User: The target is a putative transcriptional regulator from the Parcubacteria group, possibly a single domain of it.

Target sequence: MSQVISKKTDKKIKNEPVCGKALARGLKIFGDTWTLFIINSLSSGEKRFCELQREVGDLNPVTLTNRLKTLEGEGFIDRKKEAIDKLSVSYLLTKKGRGMLPVLKKIESFAKQYV

Starting antibody Fv, numbered sequentially along each chain: VH: EVQLVESGGDLVKPGGSLKLSCAASGFTFSYKDMSWVRQTPDKRLEWVATISSRSEKTYYPDSVKGRFTISRDNAKNTLYLQMSSLKSEDSAMYYCARSKYVESYFFDYWGQGTLVTVSA VL: DIVMTQSPSSLTVTAGEKVTMSCTSSQSLFDKELGQNELTWYQQKPGQPPKVLIYWASFRESGVPDRFTGSGSGTDFTLTISSVQAEDLAVYYCQNSYSKPPTFGGGTKLELK

Backbone model:
Amino acid sequence: MSQVISKKTDKKIKNEPVCGKALARGLKIFGDTWTLFIINSLSSGEKRFCELQREVGDLNPVTLTNRLKTLEGEGFIDRKKEAIDKLSVSYLLTKKGRGMLPVLKKIESFAKQYV
Amino acid sequence: EVQLVESGGDLVKPGGSLKLSCAASGFTFSYKDMSWVRQTPDKRLEWVATISSRSEKTYYPDSVKGRFTISRDNAKNTLYLQMSSLKSEDSAMYYCARSKYVESYFFDYWGQGTLVTVSA
Amino acid sequence: DIVMTQSPSSLTVTAGEKVTMSCTSSQSLFDKELGQNELTWYQQKPGQPPKVLIYWASFRESGVPDRFTGSGSGTDFTLTISSVQAEDLAVYYCQNSYSKPPTFGGGTKLELK
């Protein structure tokens, strides 16, 4: 003698974390100290490679190049060839890239209070 | 210590010309966008001109466009404002101002100003 | 051009009082890429140039006392001084830093009794 009891099941088998995907994508780009130093250096204006390198603590040129390529590919910085000497390249924040400046200020504020 | 020191303000007649200077120290001048902002006798503040850190872009309001020219000499850490066809409404205290961020129009340091009076 | 309107034009208060002053803009100052309202507050003490107090509507500049608080969004902004001190005698200006031309309000003059 068997009795079948019907149970209502939760339709959500998998739930995405509310901010997990976006945070993960953000940390993949910005969870790197050198990337944040580059953005901070460019916050005041465009800079050439050697100026950037000096400001971020004389970072290895290959590493700096790779970080700049990632930021450019994601649309946070632009490269600009200098008109006069045309052999020089400058880097500048895009409008999208400027959106990281409030984030840096919040990190600074938190560190000032708790670190 | 960041310092901005303006000079060149004078009494001039309408239609005259004047060149203002601003000596900058205590920061890397060539990394910063720079502006002129004036304060008229009624204490109103008015933006006058901006020049990008590498002198590639200049911006002016319609009230001074064609009459004023902003320039900079990064080797001398000096900002300039060449004013021509001066009018009585150009009478003001002229401040040299530094932008905190690129393409930003808020100014984290101001000089003490230089007075321009345009009077017949 | 974005018109910035400040009120009141002047205030007279006793030291230790809380002061609130208003700034409205003719257009929203919210920049969605920056994620901030590009509204700046300046203090100008007698005989001195303007000095930045607050940027992005609510971010306090380094060295500015905690009694200064910026708030608001969109078109309506407020500067609050929680306990006014003698050295706060000044004219306070708000500024549209969102678009060209950057425009200033007419100022609020704070006087102490």

Reply: Nothing here has been measured; all structures and effects on binding are computed predictions.

User: Round one pairs H:Arg54Ser with L:Phe59Ile, where H: and L: mark the antibody's heavy and light chains and target residues have no prefix. What happens?

Reply: The pair is predicted to be severely damaging. In the parent, H:Arg54 in CDR-H2 forms a salt bridge with Glu51 and a hydrogen bond to the Glu46 backbone, while L:Phe59 in CDR-L2 rests against Lys105 and Lys106. The variant has no reliable placement, so losing the charge and the ring are only plausible causes. The parent stays.

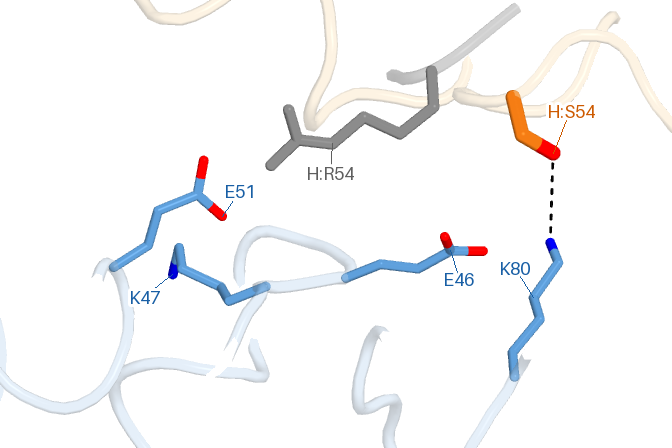
H:Arg54Ser near Glu46, Lys47, Glu51 and Lys80, with the old side chain gray, the new one orange and target residues blue. Throughout, dashed lines are the polar contacts of just the one model drawn; the discussion ignores those that don't recur across predictions.

User: What about H:Tyr101Phe with L:Tyr55Arg?

Reply: This is expected to be a much weaker binder, and it is dropped. H:Tyr101 in CDR-H3 lies against Ser43 and Leu101, and the framework residue L:Tyr55 grazes Lys105. The lost hydroxyl might matter, or arginine might repel that lysine, but the variant's position is too uncertain to tell.

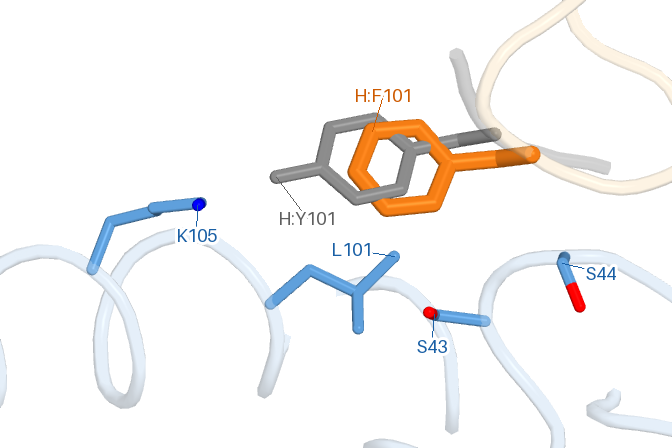
H:Tyr101Phe overlaid on the parent's pose, with Ser43, Ser44, Leu101 and Lys105.

User: And H:Glu56Asp with L:Leu34Glu?

Reply: The modelled interface deteriorates sharply, leaving no trustworthy pose, so neither is kept. Aspartate shortens the CDR-H2 side chain that forms a salt bridge with Lys80. In CDR-L1, glutamate puts a charge where leucine covered the nonpolar ring of Pro102, probably a poor match.

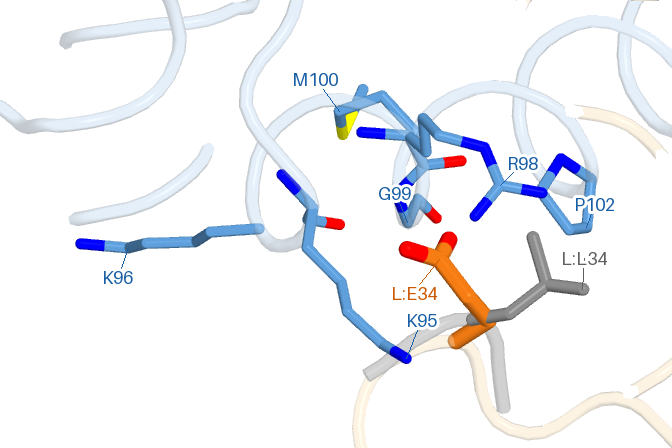
L:Leu34Glu overlaid on the parent's pose, near Lys95, Arg98, Gly99 and Pro102.

User: Round four combines H:Glu56Gly and H:Glu103Gly. How does it fare?

Reply: It underperforms in silico and is set aside. H:Glu56 pairs with Lys80, despite sitting near the like-charged Glu46, whereas H:Glu103 in CDR-H3 only brushes Arg98. Giving up the salt bridge could be the cost, though no dependable pose emerges to support that.

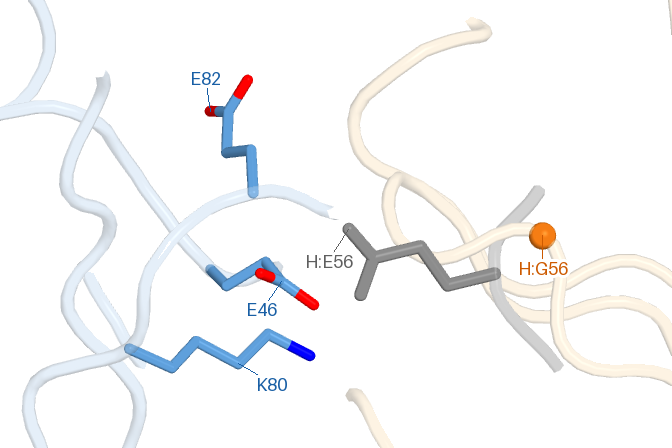
H:Glu56Gly with Glu46, Lys80 and Glu82.

User: What do H:Tyr31Pro and H:Arg54Leu do?

Reply: They are expected to reduce affinity greatly, and the parent stands. H:Tyr31 in CDR-H1 spreads across Lys47, Glu51 and Glu55, a surface proline is too small to cover. Leucine cannot replace the salt bridge from H:Arg54 to Glu51. Both explanations are inferences, since the variant cannot be placed with confidence.

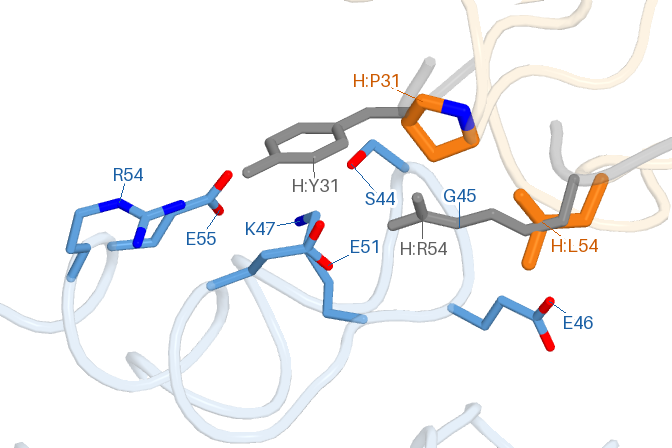
H:Arg54Leu and H:Tyr31Pro near Glu46, Lys47, Glu51 and Glu55.

User: Next is H:Tyr101Val with L:Phe59Trp.

Reply: A far weaker binder is expected, so both are discarded. Valine offers less surface to Ser43 and Leu101 than tyrosine does, and tryptophan may be too bulky beside Lys105 and Lys106. With the docking unresolved, either could be responsible.

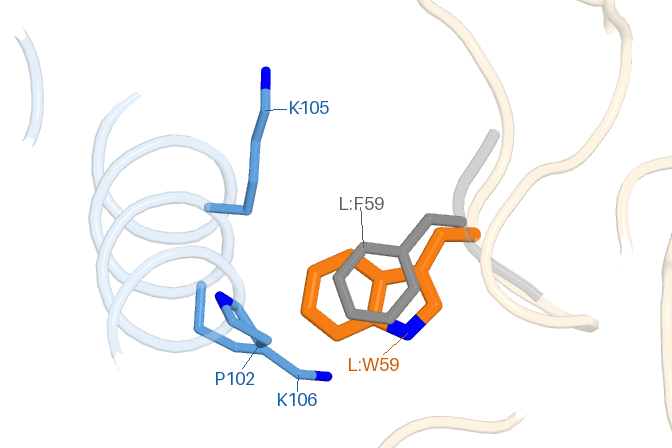
L:Phe59Trp with Pro102, Lys105 and Lys106.

User: How about H:Lys32Phe with H:Ser55Gly?

Reply: This pair is predicted to be advantageous and becomes the parent. H:Phe32 in CDR-H1 leans on Ser44 as lysine did, while position 55 in CDR-H2 has no lasting target contact before or after. Elsewhere, the backbones of H:Tyr31 and H:Val102 gain hydrogen bonds to Ser44 and Arg98, respectively. H:Arg54 loses its bond to the Glu46 backbone but now lies against Arg48. The ring or the flexible glycine may help the loops settle; their effects cannot be separated.

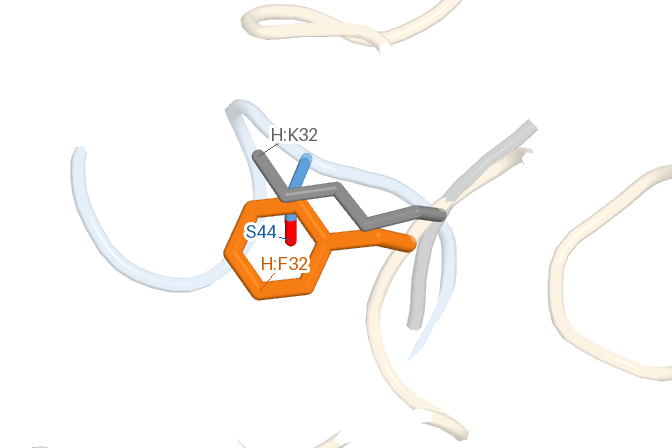
H:Lys32Phe beside Ser44.

User: Round eight tries H:Tyr31Asn and H:Glu56Asp. What is the result?

Reply: The modelled interface deteriorates, and neither carries forward. H:Asn31 keeps the backbone bond to Ser44, still touches Lys47 and hydrogen-bonds to Glu55, but no longer covers Glu51 and Glu55. H:Asp56 retains the Lys80 salt bridge and avoids Glu46 and Glu82. Meanwhile, H:Arg54 leaves Arg48, and H:Val102 and H:Glu103 lose contact with Arg98. The lost contacts seem to outweigh the more comfortable charge arrangement.

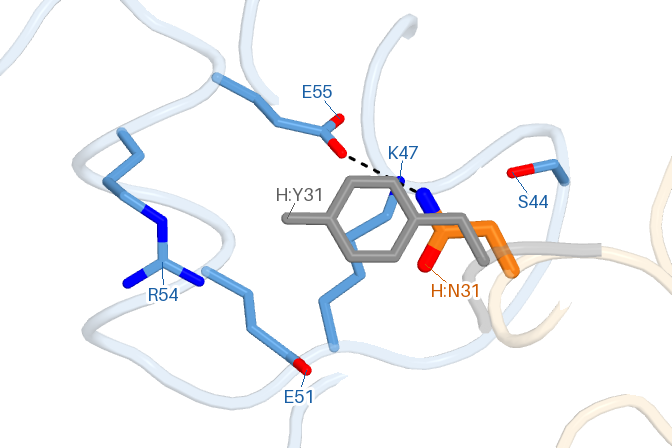
H:Tyr31Asn with Ser44, Lys47, Glu51 and Glu55.

User: What follows from H:Arg54Leu with H:Val102Ile?

Reply: They underperform badly in silico and are not retained. H:Leu54 touches only Glu46, giving up the arginine's salt bridges to Glu46, Glu51 and Glu82. H:Ile102 in CDR-H3 keeps the backbone pairing with Ser43 and reaches Leu92, but loses the backbone bond to Arg98. Removing a positive charge from an acidic patch is the likelier culprit, consistent with rounds one and five, though it is not isolated.

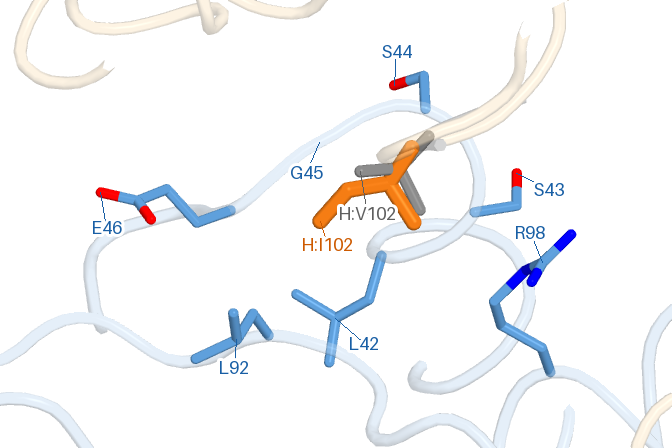
H:Val102Ile near Ser43, Gly45, Leu92 and Arg98.

User: And L:Glu33Asp with L:Gln36Glu?

Reply: These are expected to enhance affinity, and both join the parent. The CDR-L1 contacts stay the same, with L:Asp33 against Lys95 and L:Glu36 against Pro102, while L:Phe59 now reaches Pro102 as well. Extra negative charge may suit this lysine- and arginine-rich helix, although neither new residue forms a salt bridge.

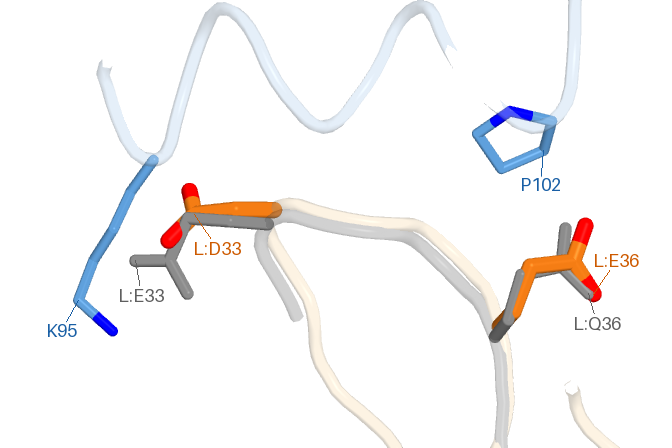
L:Glu33Asp and L:Gln36Glu with Lys95 and Pro102.

User: Round eleven brings L:Glu36Arg and L:Tyr55Gln. How do they do?

Reply: The combination is predicted to be highly damaging, so the parent is unchanged. Arginine reverses the charge beside Pro102, where Arg98 could repel it, and glutamine removes the framework ring at the edge of Lys105. No credible pose is available to distinguish those effects.

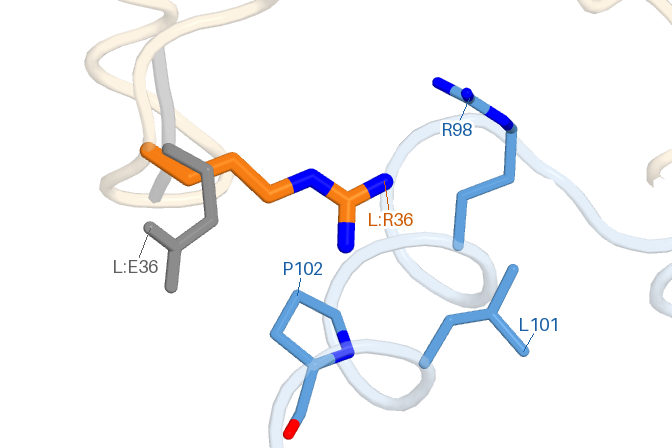
L:Glu36Arg overlaid on the parent's pose, with Arg98, Leu101 and Pro102.

User: What about H:Phe32Leu with L:Leu34Phe?

Reply: The variant is expected to be a weaker binder and is passed over. H:Leu32 still meets Ser44, L:Phe34 touches Arg98 as well as Pro102, and L:Trp56 gains contact with Lys105. However, H:Tyr101 comes away from Leu101. Perhaps the larger light-chain residue disturbs that hydrophobic contact, or position 32 needs its ring.

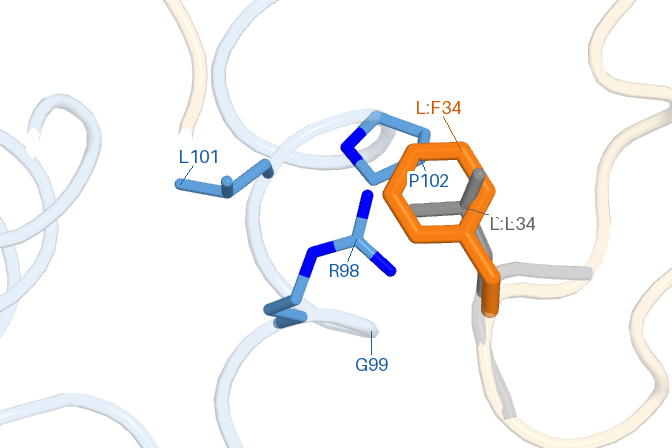
L:Leu34Phe with Arg98, Gly99, Leu101 and Pro102.

User: How do H:Phe32Tyr and H:Val102Tyr compare with the parent?

Reply: They are predicted to be tolerated, with essentially no change, so the parent remains. H:Tyr32 sits on Ser44 as before. H:Tyr102 preserves the backbone bonds to Ser43 and Arg98 and extends from Gly45 to Ser44 and Leu92. There appears to be room for a ring here, and the backbone bonds may matter more than side-chain size.

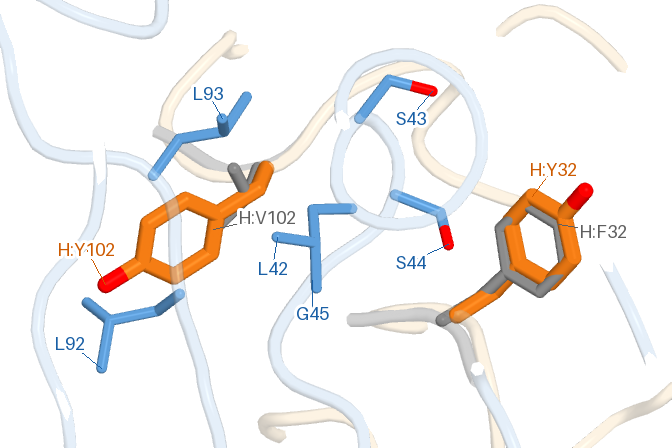
H:Val102Tyr and H:Phe32Tyr near Ser43, Ser44, Gly45 and Leu92.

User: Then H:Glu56Gly with H:Val102Glu?

Reply: The modelled interface deteriorates greatly, and the pair is rejected. H:Gly56 has no stable target contact, and the antibody shifts, with H:Glu102 taking over the Lys80 salt bridge and H:Ser53 hydrogen-bonding to that lysine. H:Glu102 keeps the backbone bond to Arg98 but loses the one to Ser43. H:Tyr31 trades Ser44, Lys47 and Glu55 for Glu46 and a hydrogen bond to Glu51. The new polar contacts apparently fail to replace the original grip.

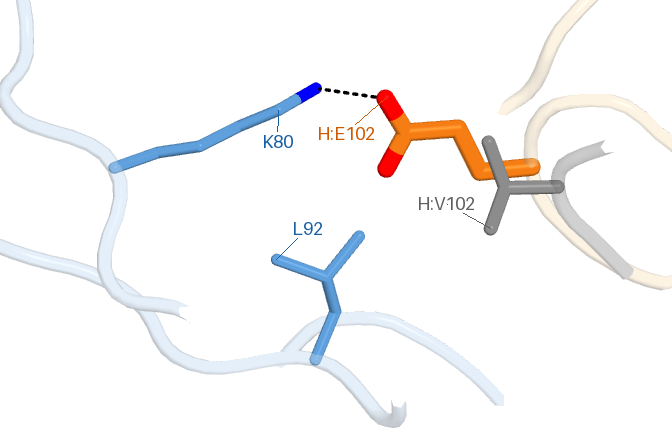
H:Val102Glu with Lys80 and Leu92, the parent overlaid on the variant's pose.

User: Round fifteen pairs H:Ser99Gly with H:Glu103Gly. What happens?

Reply: It outperforms the parent in silico and replaces it. Position 99 makes no persistent target contact either way. H:Gly103 swaps the glutamate's packing against Arg98 for a backbone hydrogen bond, and H:Val102 gains contact with Ser44. The glycines may let CDR-H3 fit more closely. H:Glu103Gly also appears in round four, so that setback may reflect H:Glu56Gly or the different parent.

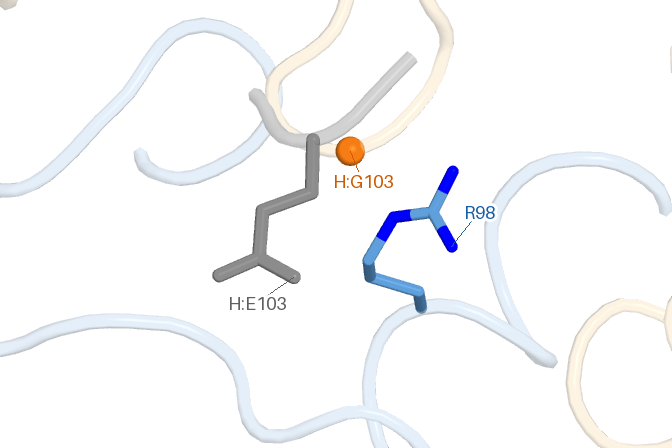
H:Glu103Gly beside Arg98.

User: What about H:Phe32Tyr with H:Ser104Thr?

Reply: This is expected to reduce affinity substantially and is not adopted. The contacts do not explain it: H:Tyr32 still touches Ser44, and H:Thr104 in CDR-H3 hydrogen-bonds to Arg98 as serine did. Since H:Phe32Tyr belongs to the neutral pair in round thirteen, suspicion falls on the branched threonine, but the parents differ.

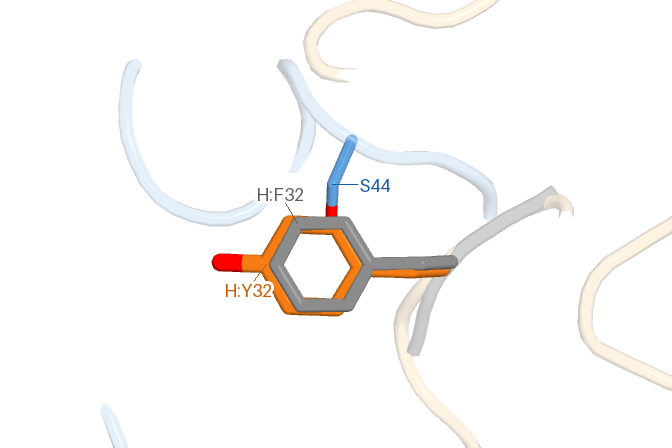
H:Phe32Tyr beside Ser44.

User: And H:Tyr101His with L:Tyr55Leu?

Reply: Together they are predicted to be very damaging, and the parent holds. Histidine is a smaller, more polar partner for Ser43 and Leu101, and leucine removes the ring near Lys105. The pose is unreliable, so the cause stays open.

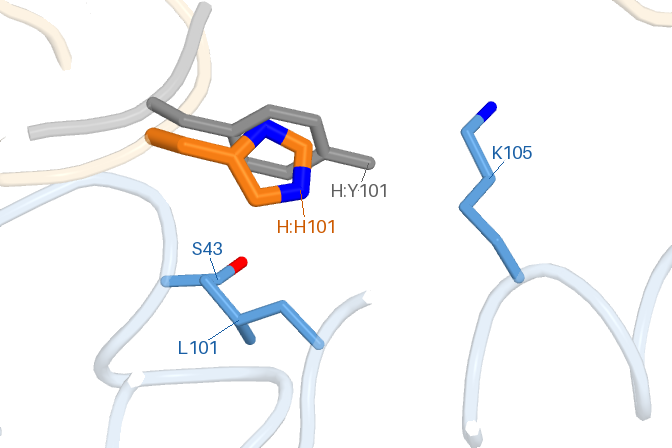
H:Tyr101His with Ser43, Leu101 and Lys105.

User: Which design is best overall?

Reply: The one from round fifteen, carrying H:Lys32Phe, H:Ser55Gly, H:Ser99Gly, H:Glu103Gly, L:Glu33Asp and L:Gln36Glu. It is expected to be a much stronger binder than the start, with moderate confidence in the modelled interface.

Its sequence: VH: EVQLVESGGDLVKPGGSLKLSCAASGFTFSYFDMSWVRQTPDKRLEWVATISSRGEKTYYPDSVKGRFTISRDNAKNTLYLQMSSLKSEDSAMYYCARGKYVGSYFFDYWGQGTLVTVSA VL: DIVMTQSPSSLTVTAGEKVTMSCTSSQSLFDKDLGENELTWYQQKPGQPPKVLIYWASFRESGVPDRFTGSGSGTDFTLTISSVQAEDLAVYYCQNSYSKPPTFGGGTKLELK

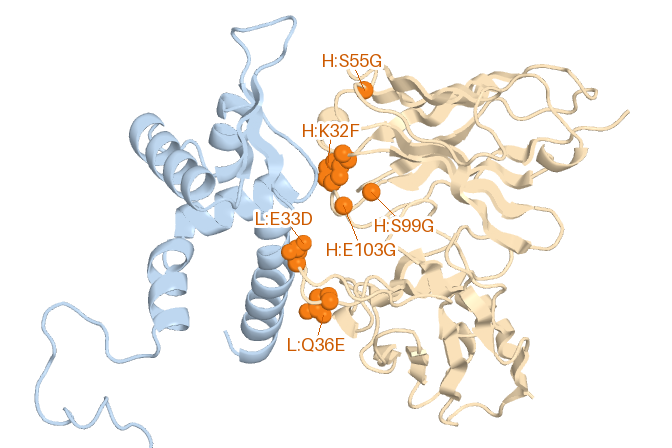
The whole final complex, with the target pale blue, the antibody pale orange and side chains that differ from the start as orange spheres.

User: What does this target want from a binder?

Reply: Around Ser43 and the loop after it, the predictions favor backbone hydrogen bonds from H:Tyr31 and H:Val102, with an aromatic ring at H:Phe32. They also favor the broad cover of H:Tyr31 over Lys47, Glu51 and Glu55, and the positive charge of H:Arg54 at Glu51.

On the basic helix, they favor surrounding Arg98 with salt bridges from L:Asp31 and L:Glu38, and hydrogen bonds from H:Ser104 and the backbones of H:Val102 and H:Gly103. Acidic L:Asp33 and L:Glu36 sit nearby. Hydrophobic and aromatic side chains, H:Tyr101, L:Leu34, L:Trp56 and L:Phe59, cover the stretch from Leu101 to Lys106.

They disfavor adding positive charge beside that helix, putting acids at H:Val102 or L:Leu34, and replacing H:Tyr31, H:Arg54, H:Tyr101, H:Ser104, L:Tyr55 or L:Phe59. Variants that change H:Glu56 also fare worse, although its Lys80 salt bridge is absent from the final model. Every substitution comes paired with another, so these preferences for individual positions remain inferences.